# A nanobody against a DUF309 domain

The target, a DUF309 domain-containing protein from Planococcaceae: MHLANHEAFQAYFYHYLVTEDYFECHEVLEELWKEVAPRDKSHLLVAFILVATSMYHWRRGNTKGATKSLTKALVLLEINASEVDSYVDSKKLEQQIQSKLIDISNEEAFSPVVFIVTSGTLAAAIEQFPEKQQVTDALIHRHTLRDRTEVIEARKQALHKRQR

The starting nanobody, numbered sequentially rather than by an antibody scheme: EVQLVESGGGLVQPGGSLRLSCTASGMISSSSLMGWYRQAPGNQRELAATILNEDDKFYADSVKGRFTISRDKNTVYLQMNSLKPEDTAVYYCHLLNFRGRGSLESYWGQGTQVTVSS

A model of the two together, with the target as the first chain:
């Protein structure tokens, strides 16, 4: 399965790029890693986990932990560069990480690594992520009601009325 | 400036073993990476193994289970077991060092030939 279609991978990028919740980034992707590549410490998912872990540490003033995590991420991105290129510009990501390692050692103010998303599927999913979450929450709250199909159809009918 | 002094290498039969060593002369960060890249004729240089510390070691899939990397401060060792003809390459010591005013410095050894042949 292409990772761009996996909800946890999409959630990682949403939380990383939009909410800047690096703890949540770590949690969602660690769960995916355990599911699809358990014990594979060289997997590309571990590289993304380590980027988020580094940003978590740096923002909290733990520059030693930030440097360690980001240095490991750099190695794993090199190992997985061809697969990483399916989702983000791997060359520019490595260049940014090298620049941020310099910034961390200079005790610069926190400024996160920025992903340049190259997957159209992933970019679209990130943009739609809050709307997908709202629909999911509505279905959960309507769980004690009759039928999820009725909820979906009711929303469709409401949209048709507004178009008129 | 850091210099890398490599030793080891040579000719060995398939199934044999070799041990490479590389010492960085000069001051290096405790957060530096040291390791080995290799390049066979006609191929691109590829990572074989690199180490941050004894808990953080990284291997290419092609060498996992056969090569063991270890490090004592400024010296890195590569124990190469169960050697195969496809391991024939020039092995380059590599140092990625964080030093000074946040400088990221990359250093390469001169390379040592490993030849695995009957």

The site was mostly helical. Target Val75, Leu76 and Ile79 formed a hydrophobic patch, with Lys68, Lys72 and Glu78 nearby, and met the nanobody's CDR2 and neighboring residues. A second stretch, from target Gln98 to Ser105, met CDR3.

All structures and binding outcomes here were computed, with no measured affinities behind them. Each step applied script-chosen changes to the running best, initially the starting nanobody. Changed residues always belong to the binder.

## The three loops across the helices

Step 1 changed Thr50 to Leu and Phe98 to Pro, and was predicted to impair binding greatly. Thr50 had rested against target Val75, and Phe98 against target Thr71 and Leu101. The variant had no reliable binding pose. Leucine may have crowded CDR2, or proline distorted CDR3.

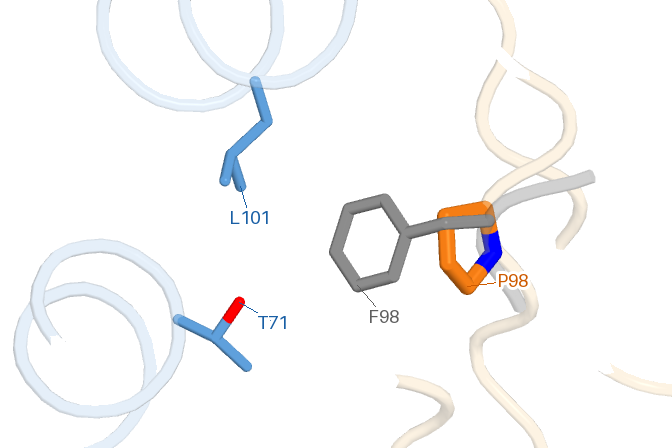
Phe98 to Pro, overlaid on the earlier pose near Thr71 and Leu101, with the old side chain gray, the new one orange and target residues blue. Only one of the repeated predictions is pictured each time, with dashes for its possible hydrogen bonds; some don't hold up in repeat predictions, and the text doesn't count them.

Step 2, Ser31 to Tyr with Asp56 to Gln, was far inferior by the score. Ser31 had only grazed target Thr67 and Thr71, whereas Asp56 had formed salt bridges with target Lys68 and Lys72. No dependable pose emerged. Neutral glutamine could not supply that charge pairing, although the bulky tyrosine may also have mattered.

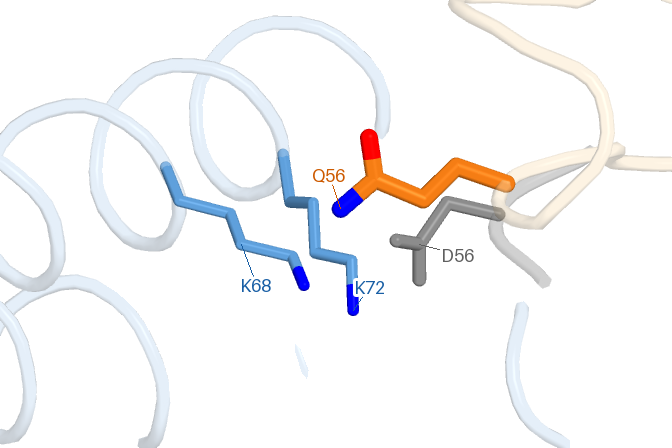
Asp56 to Gln beside target Lys68 and Lys72.

Step 3 paired Phe58 to Gly with Gly102 to His and was predicted to destabilize the complex severely. The Phe58 ring had covered target Lys72, Val75 and Leu76, while the Gly102 backbone had hydrogen-bonded to target Ser105. Lost hydrophobic cover or a crowded loop could each explain why the placement became uncertain.

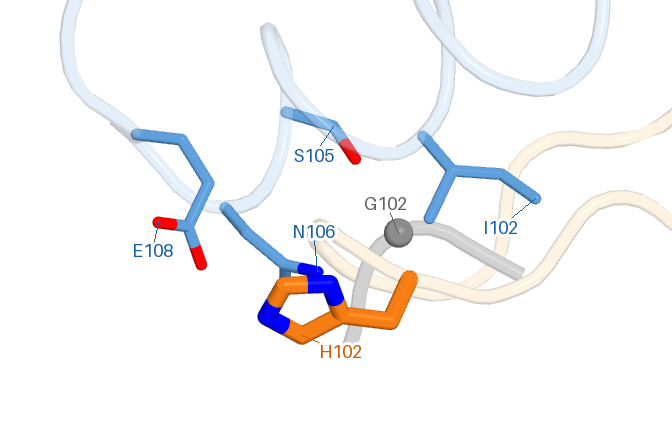
Gly102 to His, overlaid on the earlier pose near target Ile102, Ser105, Asn106 and Glu108.

In step 4, Ser31 to Ile with Arg99 to Thr gave a variant predicted to bind more tightly, which became the running best. Ile31 in CDR1 lay against target Thr67, which serine had only brushed, plausibly burying more nonpolar surface. Neither residue at 99 held a steady contact, but an indirect contribution remained possible.

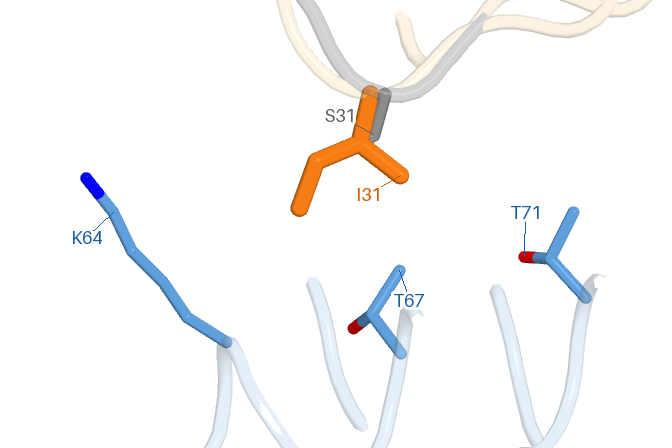
Ser31 to Ile near target Lys64, Thr67 and Thr71.

## CDR2 and the CDR3 edge

Step 5 changed Asp56 to Glu and was predicted to weaken binding sharply. Glutamate preserved both the packing and the salt bridge with target Lys72, but the hydrogen bond from framework Lys64 to target Ser42 disappeared. Charge alone seemed insufficient, and the extra methylene may have shifted the binder's seating.

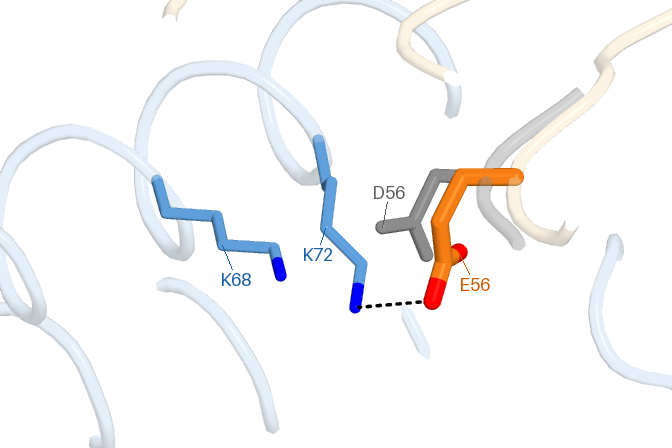
Asp56 to Glu beside target Lys68 and Lys72.

Step 6, Leu52 to Ser with Phe58 to Tyr, was much inferior by the score. Leu52 had leaned on target Lys68 and Lys72, and Phe58 on the adjoining patch. The variant could not be placed reliably. Serine offered less nonpolar surface and tyrosine brought a hydroxyl toward hydrophobic residues, so either could have been costly.

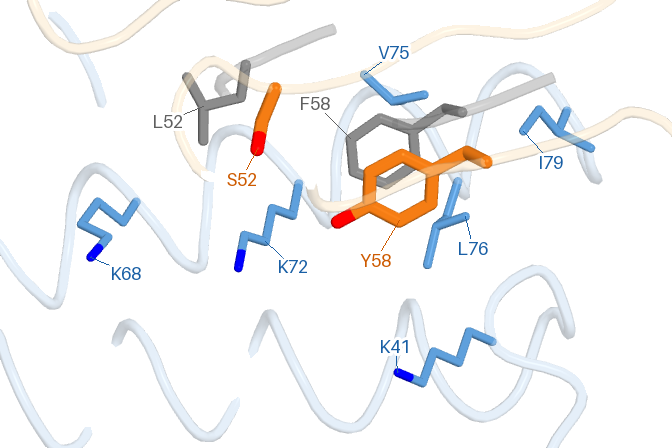
Phe58 to Tyr and Leu52 to Ser among target Lys68, Lys72, Val75, Leu76 and Ile79.

Step 7 changed Ser103 to Tyr in CDR3, and the variant was predicted to bind more weakly. Serine had skimmed target Ile102 and Ser105, while tyrosine skimmed only Ser105. The ring found no real packing partner, though such faint contacts did little to explain the loss.

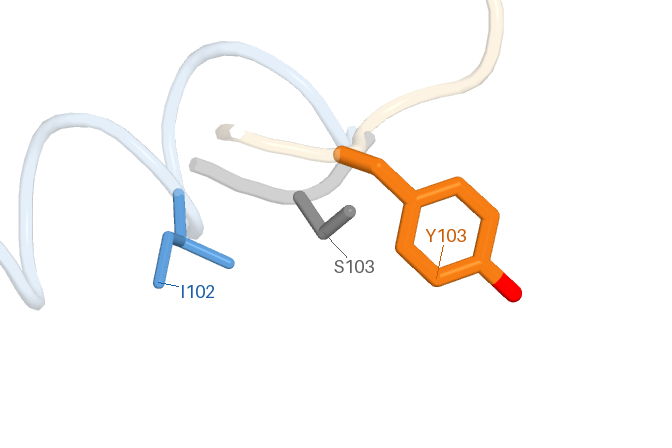
Ser103 to Tyr near target Ile102.

In step 8, Leu52 to Gln was predicted to destabilize the complex strongly. Leucine's packing against target Lys68 and Lys72 gave way to an uncertain pose. Lysine carries a hydrocarbon stem beneath its charged tip, and those stems probably suited leucine better than polar glutamine or the earlier serine.

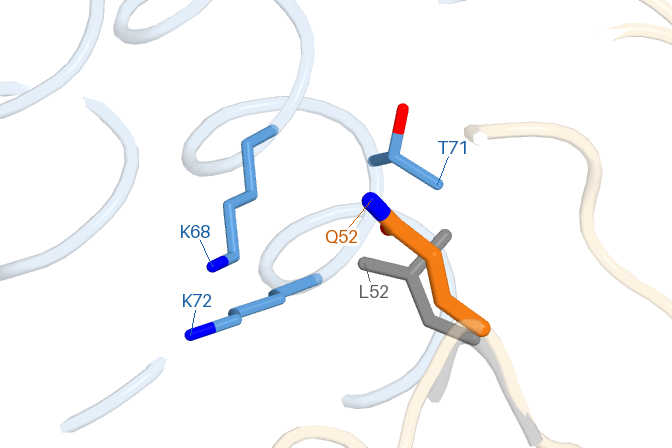
Leu52 to Gln, overlaid on the earlier pose near target Lys68, Thr71 and Lys72.

Step 9 combined Ile31 to Leu with Phe58 to Leu and was predicted to impair binding heavily. Ile31 had touched target Thr67, and Phe58 had spanned target Lys72, Val75 and Leu76. No convincing pose remained, although both replacements were hydrophobic. This suggested that shape mattered at one or both positions.

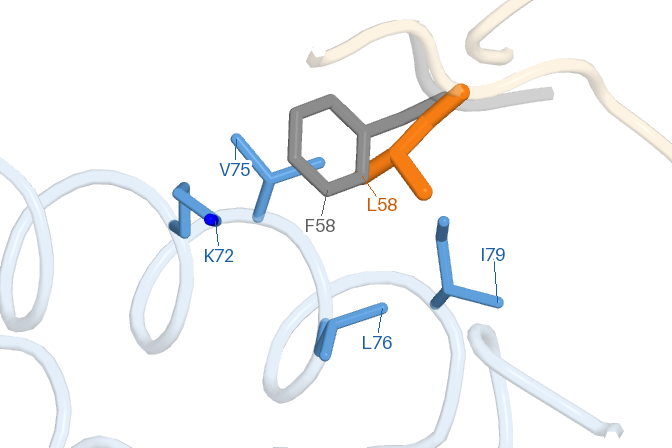
Phe58 to Leu facing target Lys72, Val75, Leu76 and Ile79.

## Around position 98 and the lysine pair

Step 10, Phe98 to Leu, was predicted to stabilize the complex and became the running best. Phenylalanine had contacted target Thr67 and Leu101, whereas leucine kept Leu101 and exchanged Thr67 for Ser105. A smaller, flexible hydrophobic side chain apparently fitted between the helices more comfortably than the ring.

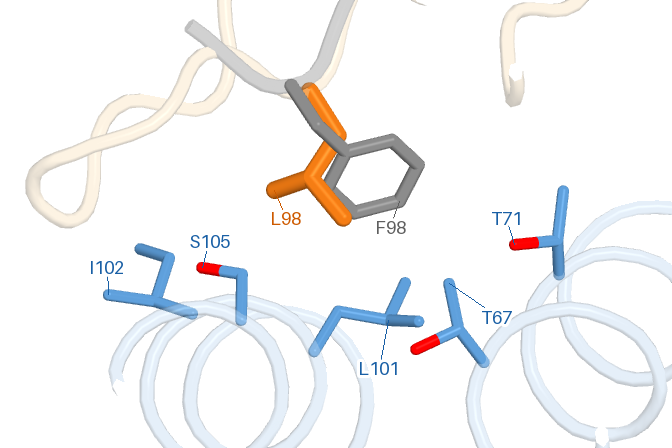
Phe98 to Leu among target Thr67, Thr71, Leu101, Ile102 and Ser105.

With Asp56 to Ser, step 11 was predicted to bind far more weakly. Aspartate had bridged to target Lys68 and Lys72, and the serine variant lacked a trustworthy pose. Taken with glutamine and glutamate, this suggested that the position needed both negative charge and short reach.

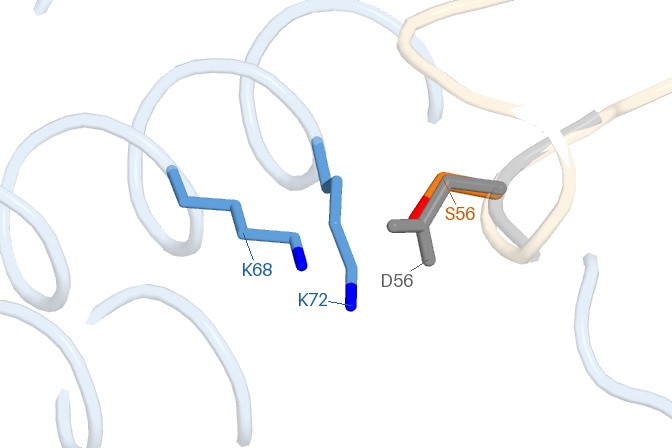
Asp56 to Ser, overlaid on the earlier pose beside target Lys68 and Lys72.

Step 12 changed Phe58 to Pro and Leu98 to Gly, and was far inferior by the score. It removed the ring over target Lys72, Val75 and Leu76 along with the side chain touching target Leu101 and Ser105. The pose became unreliable, perhaps because two patches lost their packing or because the backbone was disturbed.

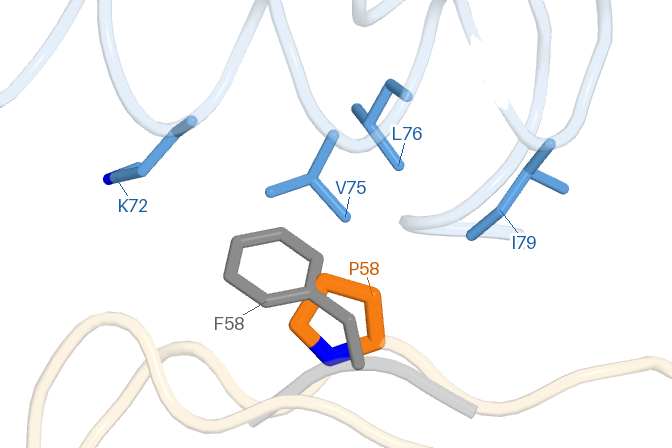
Phe58 to Pro, overlaid on the earlier pose near target Lys72, Val75, Leu76 and Ile79.

Step 13, Leu98 to Ile with Gly102 to Ala, was predicted to improve binding and became the running best. Position 98 moved from target Leu101 and Ser105 to Thr71, and Ile31 gained contact with target Lys68. However, position 102 lost its backbone hydrogen bond, by then to target Asn106. Leu52 also left target Lys72, and Asp56 lost its salt bridge to target Lys68. These contacts did not readily explain the gain, and neither change could be credited alone.

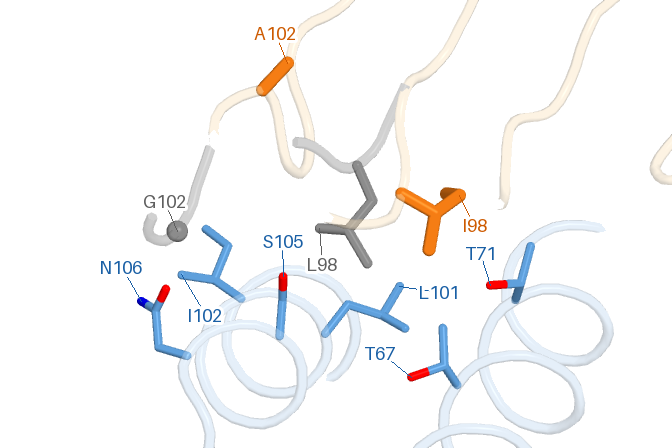
Leu98 to Ile and Gly102 to Ala near target Thr67, Thr71, Leu101, Ile102, Ser105 and Asn106.

## Beside Ser105 and Val75

Step 14, Thr99 to Ser, was about level by the score, so Thr99 stayed. Threonine had grazed target Thr67 and Ser105, and serine grazed only Ser105. Elsewhere, Leu52 regained target Lys72 and Ile98 reached target Leu101, without net benefit. The methyl group at this peripheral position seemed to matter little.

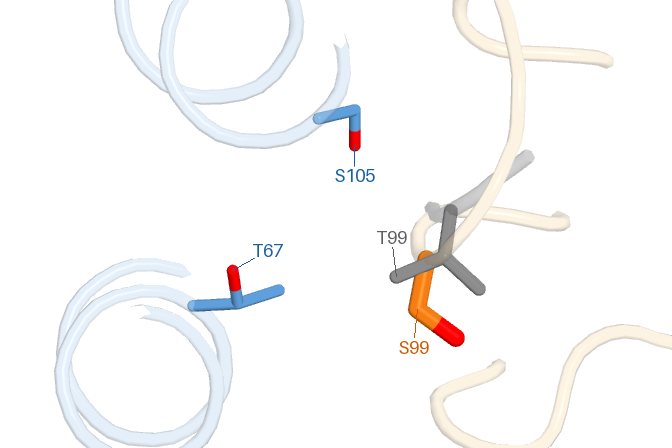
Thr99 to Ser near target Thr67 and Ser105.

In step 15, Thr50 to Ile was predicted to impair binding severely. Threonine had sat against target Val75, while isoleucine yielded no credible pose. As with the earlier leucine, a larger side chain may not have fitted, or the threonine hydroxyl may have been needed.

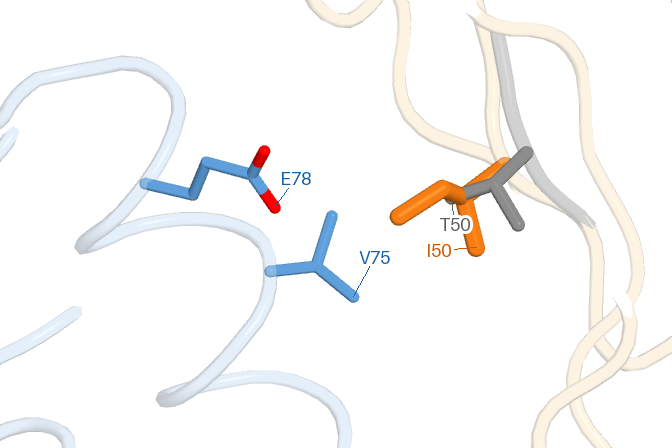
Thr50 to Ile, overlaid on the earlier pose near target Val75 and Glu78.

## The whole interface

The overall best came from step 13: EVQLVESGGGLVQPGGSLRLSCTASGMISSISLMGWYRQAPGNQRELAATILNEDDKFYADSVKGRFTISRDKNTVYLQMNSLKPEDTAVYYCHLLNITGRASLESYWGQGTQVTVSS

It carried Ser31 to Ile, Phe98 to Ile, Arg99 to Thr and Gly102 to Ala. It was far superior to the start by the score, and its interface was modelled with confidence.

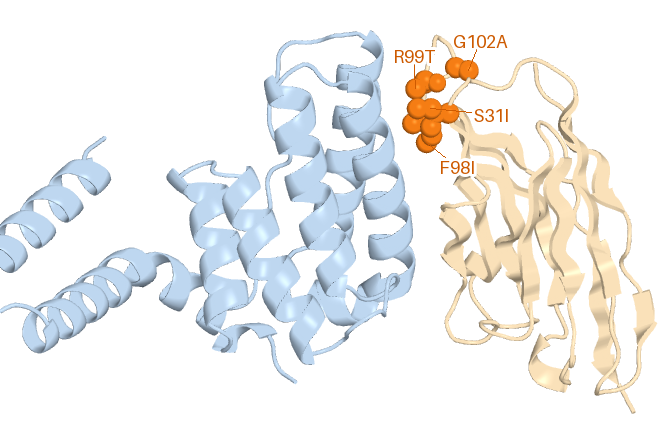
The final complex, with the target pale blue, the binder pale orange and side chains that differ from the start as orange spheres.

In CDR2, the predictions favored small Thr50 against target Val75, nonpolar Leu52 near the target lysines, and short, acidic Asp56 at target Lys72. They also favored keeping Phe58 over target Val75 and Leu76, although it was never changed alone. On the flanks they favored branched hydrophobic side chains: isoleucine at 31 against target Thr67 and Lys68, and leucine or isoleucine at 98. Threonine and serine served equally at 99.

Several untested binder positions completed the modelled interface. Leu33 met target Thr71 and Val75, Leu47 met target Ile79, and Leu104 met target Gln98, Leu101 and Ile102. Hydrogen bonds joined Tyr37, Lys64 and the Gly100 backbone to target Glu78, Ser42 and Ser105, respectively.

The predictions argued against greater bulk at 50, polarity at 52, a neutral or longer side chain at 56, and tyrosine at 103. Overall, they favored preserving the CDR2 core and adjusting the hydrophobic fit around it.